# Mutating a minibinder against a response regulator domain

The target is a response regulatory domain-containing protein from Pseudomonadota. The binding site consists mainly of a largely nonpolar helix face and the loop leading into it, and the binder is a 72-residue minibinder. All structures and effects on binding described here come from computation, not experiment.

Target sequence: MNKVFKLLKFLIVEDNFLIAIDLEAQLLDMGHDVIGIATTAPAAIAMASVAKPDVAIIDLQLAEGTRGQDAAIALWQDFGVPSIIVSGSLHQVTDSEKSAMAPLAMLSKPLMPGELRRAINTAGRSASPGRD

Starting binder sequence: GVEVREIAGMIVVILELDGVDGYVVFDPNIPIEDDDEPSSGAQLSVDKRVPPEKTRRFYRRAVEIFREVLAQ

Folding the sequences together gives this model.
């Protein structure tokens, strides 16, 4: 059995408190762990450097005008932490940014019921970041 | 022990105090307004089972360390 997807540690990067708590509840209901909730891209990067999450859930528009793309790129390139992107403005992501982020999935807000669960399950089946 | 990191313009204080392991991420450009509870410039992470009194002591110690870093 591939143990990587059974219990994963997630970092949530979202500045809307109610959305962040809902995402946390969904991940916990799946049997995963949430190691933190960051509201800005710099805070997300700093948290990932310490807590070493397996996956980040990232909203592209964050507090203080910071960009979720910057967090996703840094997490992937600097720490090997892949991201699931959740955004109301996916059309604003450039091809260069998408390549640099290498997202596991890109989901449009508002999320449909079960959409996050399916994205996580699909990512666990087709890719195992850090698998060697 | 105490470890301090500077990453992405943030100051991260990694601390063990009274059996509590955790960290606080500080934005050095946002003043600390409350020494006992995190505000918009600080994000605390400790185990959820840690009692509030221990959490406050942990945060307060982290703030002291952060201020020492800023004073350099």
């Amino acid at each position: 059995m591939n143990k990587v997807f059974k219990l994963l540690k997630f970092l949530i990067v979202e500045d809307n408190f109610l959305i962040a708590i809902d995402l946390e509840a969904q991940l916990l209901d799946m049997g995963h762990d949430v190691i933190g909730i960051a509201t800005t891209a710099p805070a997300a990067i700093a948290m990932a450097s310490v807590a070493k999450p397996d996956v980040a859930i990232i909203d592209l528009q964050l507090a203080e005008g910071t960009r979720g793309q910057d967090a996703a790129i840094a997490l992937w390139q600097d720490f090997g932490v892949p991201s699931i992107i959740v955004s109301g403005s996916l059309h604003q992501v450039t091809d260069s940014e998408k390549s640099a982020m290498a997202p596991l999935a890109m989901l449009s807000k508002p999320l449909m019921p079960g959409e996050l669960r399916r994205a996580i399950n699909t990512a666990g089946r087709s890719a195992s970041p850090g698998r060697d | 022990g105490v470890e301090v990191r500077e990453i992405a313009g943030m100051i991260v204080v990694i601390l063990e105090l009274d059996g509590v392991d955790g960290y606080v991420v500080f934005d050095p450009n946002i003043p600390i307004e409350d020494d006992d509870e995190p505000s918009s410039g600080a994000q605390l992470s400790v185990d959820k089972r840690v009692p509030p009194e221990k959490t406050r002591r942990f945060y307060r110690r982290a703030v002291e360390i952060f201020r020492e870093v800023l004073a350099q």

In the starting model, binder A8, M10, I14, Y23 and V25 lie against the target helix, from P42 to A51. Binder Q43 hydrogen-bonds to target T39, binder R5 to the backbone of target S49, and binder K48 forms a salt bridge with target E24. Each step mutates the template, meaning the best binder so far.

## Step 1: A8K and Y23T

The predicted binding outlook for A8K with Y23T is strongly negative. In the template, loop residue A8 rests on target P42 and I45, while Y23 on strand 3 covers target M47, V50 and A51. The variant cannot be placed reliably. A charge beside nonpolar residues or the loss of the ring could be responsible.

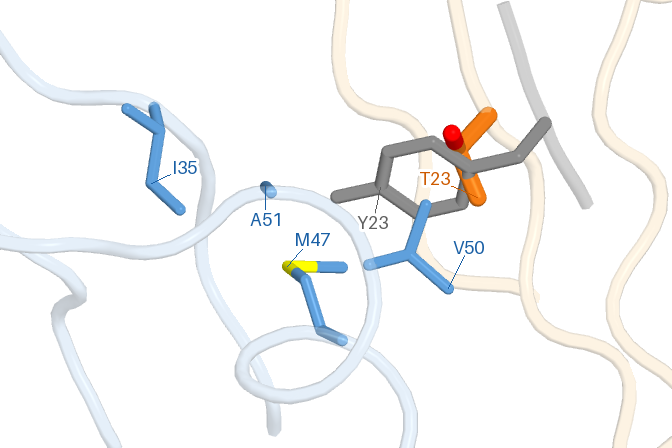
Y23T beside target I35, M47, V50 and A51, with the old side chain gray, the new one orange and target residues blue. In every panel, a dashed line is a polar contact in that particular model; a bond that most other predictions lack is treated as absent in the text.

## Step 2: A8L, Y23R and Q43I

These mutations, placed in the template, shift predicted binding very unfavorably. No dependable complex emerges. Arginine brings charge to the patch around target M47 and V50, and isoleucine at 43, on strand 4, cannot keep the side-chain hydrogen bond to target T39. Either might outweigh any extra packing from binder L8.

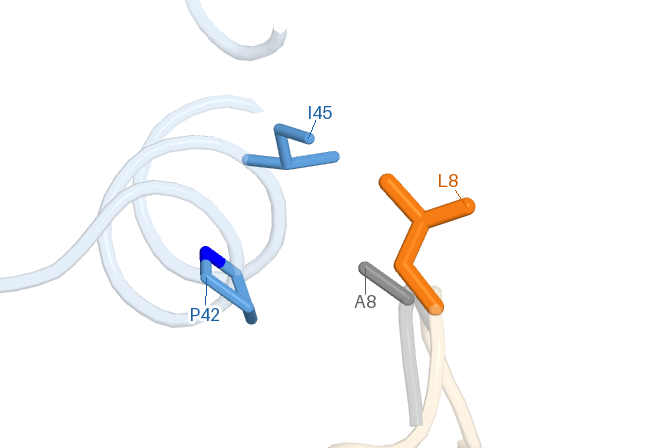
A8L overlaid on the template's pose, with target P42 and I45.

## Step 3: Y23I, Q43F and S45Y

With Y23I, Q43F and S45Y, predicted binding goes down sharply, and the binder's position is uncertain. The mutations remove the ring over target V50 and the polar partner of target T39. They also put a bulky tyrosine on strand 4, where S45 only grazes target I35, so crowding is another possible cause.

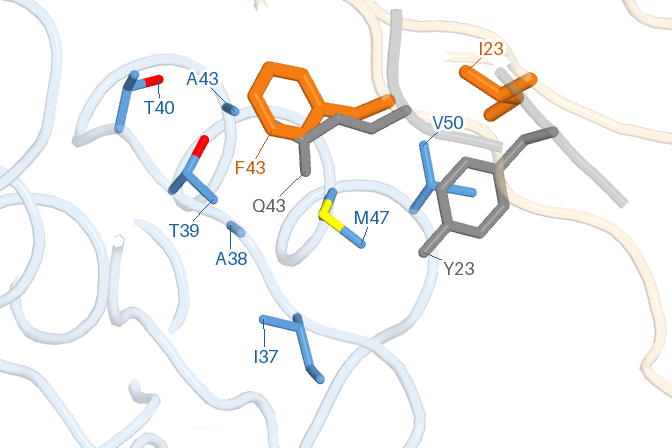
Q43F and Y23I with target I37, A38, T39, T40, A43, M47 and V50.

## Step 4: I11T and Q43Y

Predicted affinity after I11T and Q43Y is improved, and both enter the template. Like glutamine, binder Y43 hydrogen-bonds to target T39 and touches M47, but it also lies against target A38 and A43. This wider coverage may explain the gain, which comes despite binder D27 approaching the like-charged target E64. Position 11, on strand 2, makes no consistent contact before or after, though an indirect effect is possible.

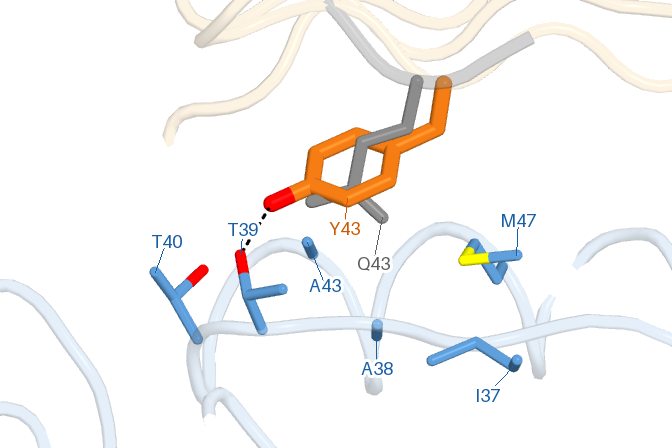
Q43Y with target I37, A38, T39, T40, A43 and M47.

## Step 5: I14F and Y43H

The computed outlook for I14F with Y43H is strongly negative, with no trustworthy binding geometry. Phenylalanine may be too large where I14, on strand 2, meets target V50. Histidine, smaller and more polar than tyrosine, may cover target A38, A43 and M47 less well.

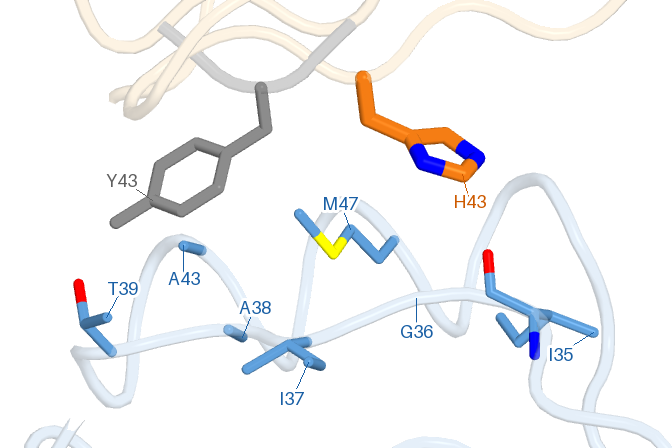
Y43H with target I35, G36, I37, A38, T39, A43 and M47.

## Step 6: M10Y and Y43V

Introducing M10Y and Y43V moves predicted binding far in the unfavorable direction and leaves the complex unresolved. The flexible M10 on strand 2 fits against target P42, A43 and A46, where a rigid ring may not. Valine at 43 gives up both reach and the hydroxyl available to target T39.

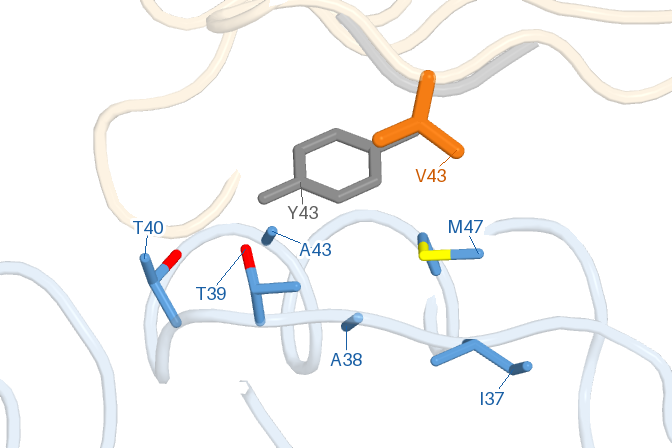
Y43V overlaid on the template's pose, with target I37, A38, T39, T40, A43 and M47.

## Step 7: Y23F and Y43Q

With Y23F and Y43Q, predicted binding goes up, and both are carried forward. In the outgoing template, Y23 packs only against target V50, whereas F23 reaches target M47, V50 and A51. Binder V25 regains target A43, and the salt bridge from binder K48 to target E24 returns.

Binder Q43 keeps only its contact with target M47. This suggests that the gain comes from the ring at 23 seating better without its hydroxyl, although the two mutations are not tested separately.

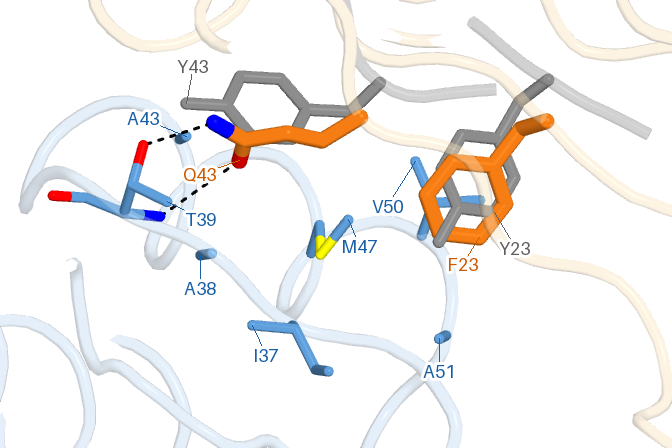
Y43Q and Y23F with target I37, A38, T39, A43, M47, V50 and A51.

## Step 8: A8L, Q43V and K48R

Modelled affinity after A8L, Q43V and K48R is reduced. Despite its size, binder L8 keeps target I45 but loses P42. Binder V43 still meets target M47. In a binder loop, R48 touches target L28, replacing lysine's salt bridge to E24 and contact with V34. Binder I7 also loses target S49. Any of these losses could contribute.

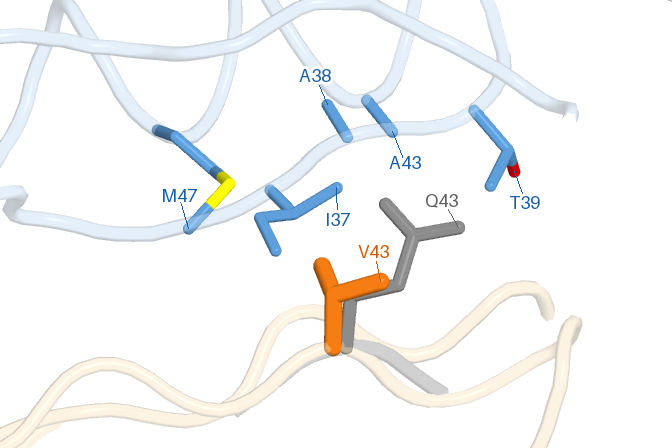
Q43V with target I37, A38, T39, A43 and M47.

## Step 9: F23I and S40N

The predicted outlook for F23I with S40N is negative. Binder I23 holds on to target M47 and V50 but no longer reaches A51, while loop position 40 only brushes target T39 with either side chain. The shorter reach at 23 is the likelier cause, suggesting that shape matters there as well as hydrophobicity.

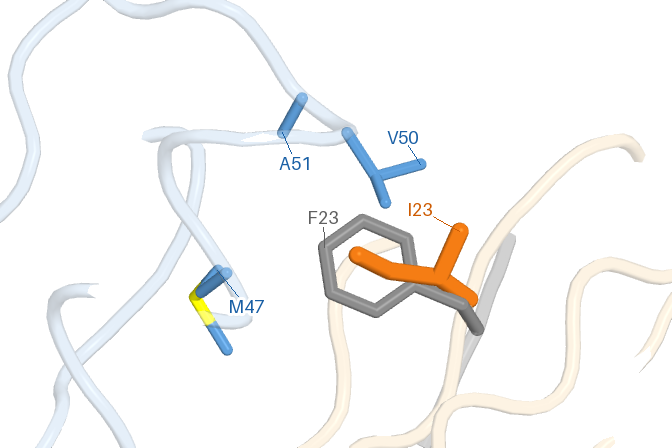
F23I with target M47, V50 and A51.

## Step 10: R5K, F23Y and S45M

Placed in the template, these mutations shift computed binding very unfavorably. Position 5, on strand 1, stays marginal. Binder Y23 keeps the ring's contacts and hydrogen-bonds to the backbone of target I35. Binder S45 had bonded to that backbone, and M45 instead leans on target I35 and G36. Binder V12 also gains packing against target V50.

These contacts do not readily explain the drop, though tyrosine may be a poor substitute for serine as the backbone's partner.

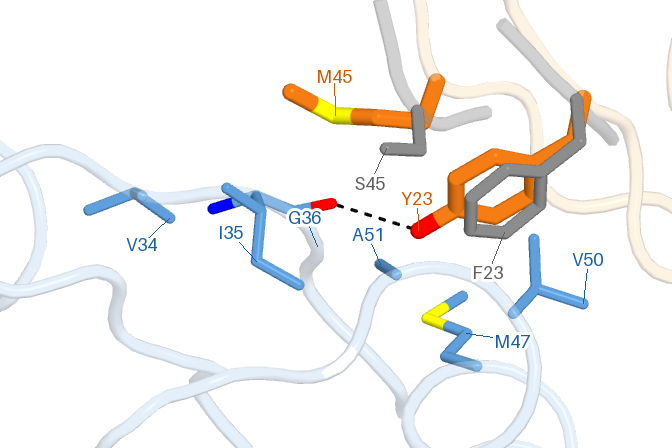
F23Y and S45M with target V34, I35, G36, M47, V50 and A51.

## Step 11: R5V and V25Y

With R5V and V25Y, expected binding falls steeply, and no reliable arrangement is found. Binder R5 only skims target S49 and V50, whereas V25 on strand 3 sits against target A43, A46 and M47. Tyrosine there plausibly props the binder's sheet away from the helix.

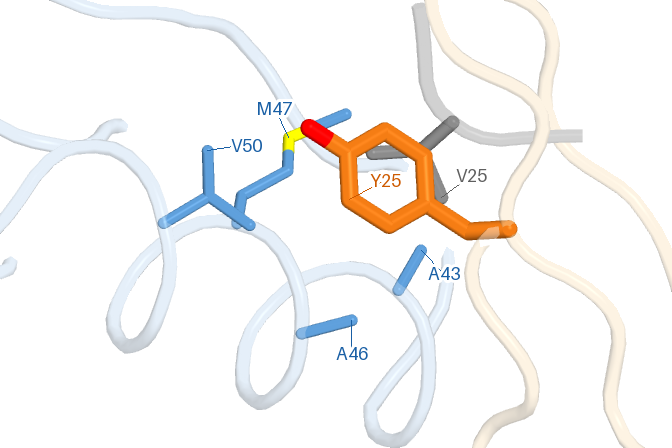
V25Y with target A43, A46, M47 and V50.

## Step 12: I14K, Q43Y and S45D

Predicted affinity after I14K, Q43Y and S45D is greatly reduced, and the binding mode is unclear. Since Y43 is accommodated in step 4, suspicion falls on the new charges. Lysine replaces a nonpolar contact with target V50, and aspartate cannot donate a hydrogen bond to the backbone of target I35 as serine can.

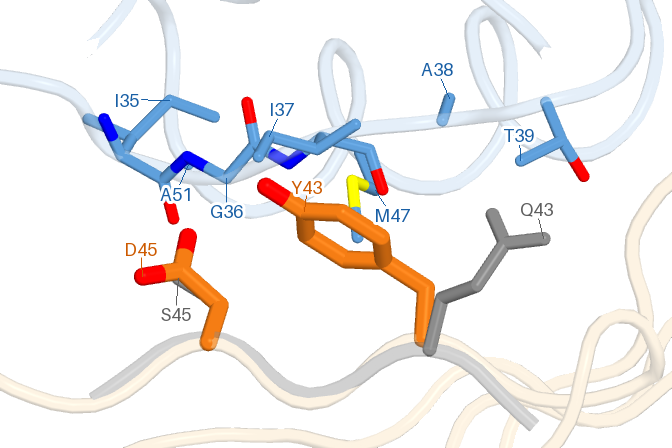
Q43Y and S45D overlaid on the template's pose, with target I35, G36, I37, A38, T39, M47 and A51.

## Step 13: R5V and A8G

The modelled binding outlook for R5V with A8G is negative. Binder V5 loses arginine's light touch on target S49 and V50. Without alanine's methyl group, G8 leaves target I45 and scarcely meets P42. That lost packing, perhaps with a more flexible loop, could account for the decline.

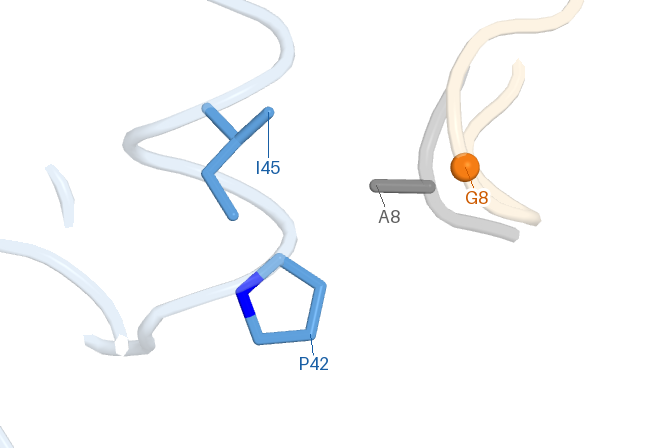
A8G with target P42 and I45.

## Step 14: M10F and Q43I

Adding M10F and Q43I to the template shifts predicted binding very unfavorably, with no convincing placement on the target. As in step 6, a ring may fit poorly against target P42, A43 and A46. However, both steps also put a beta-branched residue at binder position 43, so the causes remain entangled.

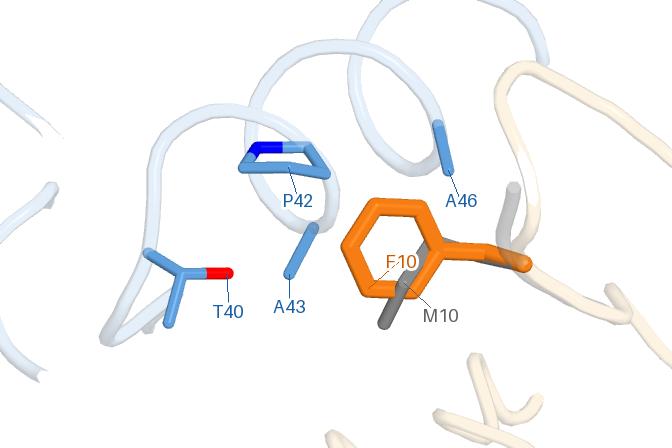
M10F overlaid on the template's pose, with target T40, P42, A43 and A46.

## Step 15: V12I, F23Y and S45T

With V12I, F23Y and S45T, computed binding goes down sharply. On strand 2, I12 presses more fully against target A46 and V50 than valine does. Binder Y23 again bonds to the backbone of target I35, while T45 loses serine's bond and makes only glancing contacts. The same exchange of partners occurs in step 10, which suggests it is costly without showing which half matters.

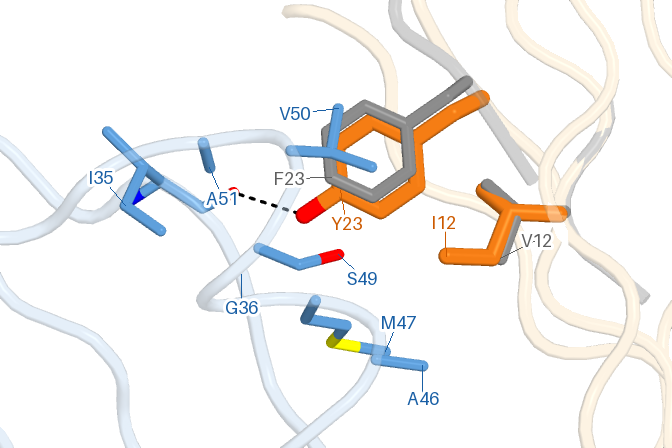
F23Y and V12I with target I35, G36, A46, M47, S49, V50 and A51.

## Step 16: R5K, Q43Y and T55V

Predicted affinity after R5K, Q43Y and T55V is greatly improved, and all three are kept. Where binder Q43 touches only target M47, Y43 spreads over target A38, T39, A43 and M47 and hydrogen-bonds to T39. Binder V25 loses target A43. Neither K5 nor V55, on the binder's helix, contacts the target consistently, so tyrosine is the most plausible contributor, though its effect is not isolated.

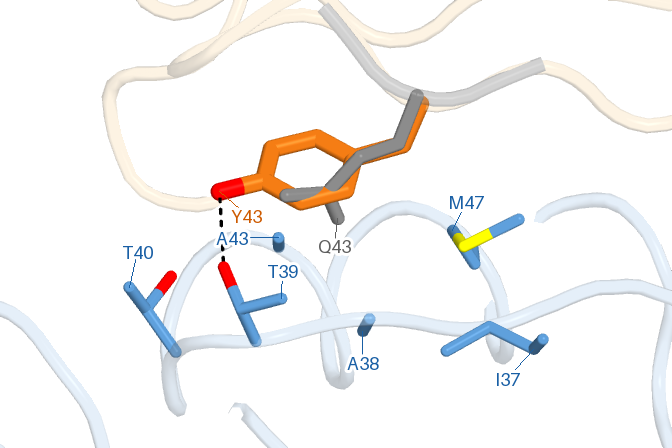
Q43Y with target I37, A38, T39, T40, A43 and M47.

## The resulting design

The best design comes from step 16. It differs from the start by R5K, I11T, Y23F, Q43Y and T55V, and is predicted to bind far better.

Final binder sequence: GVEVKEIAGMTVVILELDGVDGFVVFDPNIPIEDDDEPSSGAYLSVDKRVPPEKVRRFYRRAVEIFREVLAQ

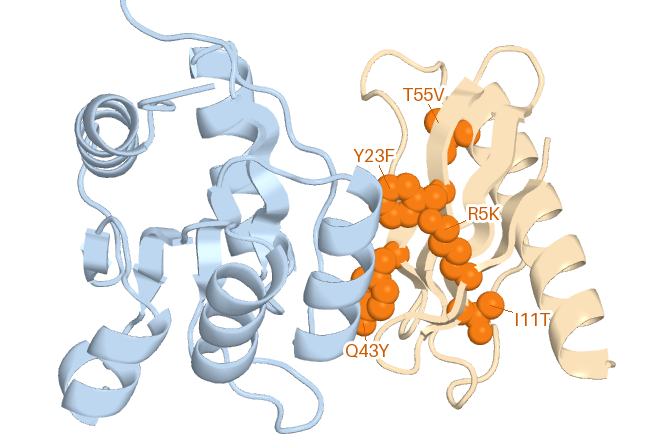
The final complex, with the target pale blue, the binder pale orange and side chains that differ from the start as orange spheres.

## What this target wants from a binder

The predictions favor two aromatic residues around target M47. Phenylalanine at binder position 23 extends over the nonpolar target V50 and A51, while tyrosine at 43 combines broad packing with a hydrogen bond to target T39.

Along the target helix, they favor modest or flexible nonpolar side chains: binder I7, A8, M10, I14 and V25. Serine at 45 supplies a hydrogen bond to the backbone of target I35, and lysine at 48 pairs with target E24.

Designs fare worse with charges at binder positions 8, 14, 23 or 45, rings at 10, 14 or 25, glycine or leucine at 8, aliphatic residues at 23 or 43, or Y23 combined with the loss of S45. Because every step combines mutations, these preferences are inferences. Overall, the predictions favor a close nonpolar fit that preserves the polar contacts over simply adding bulk.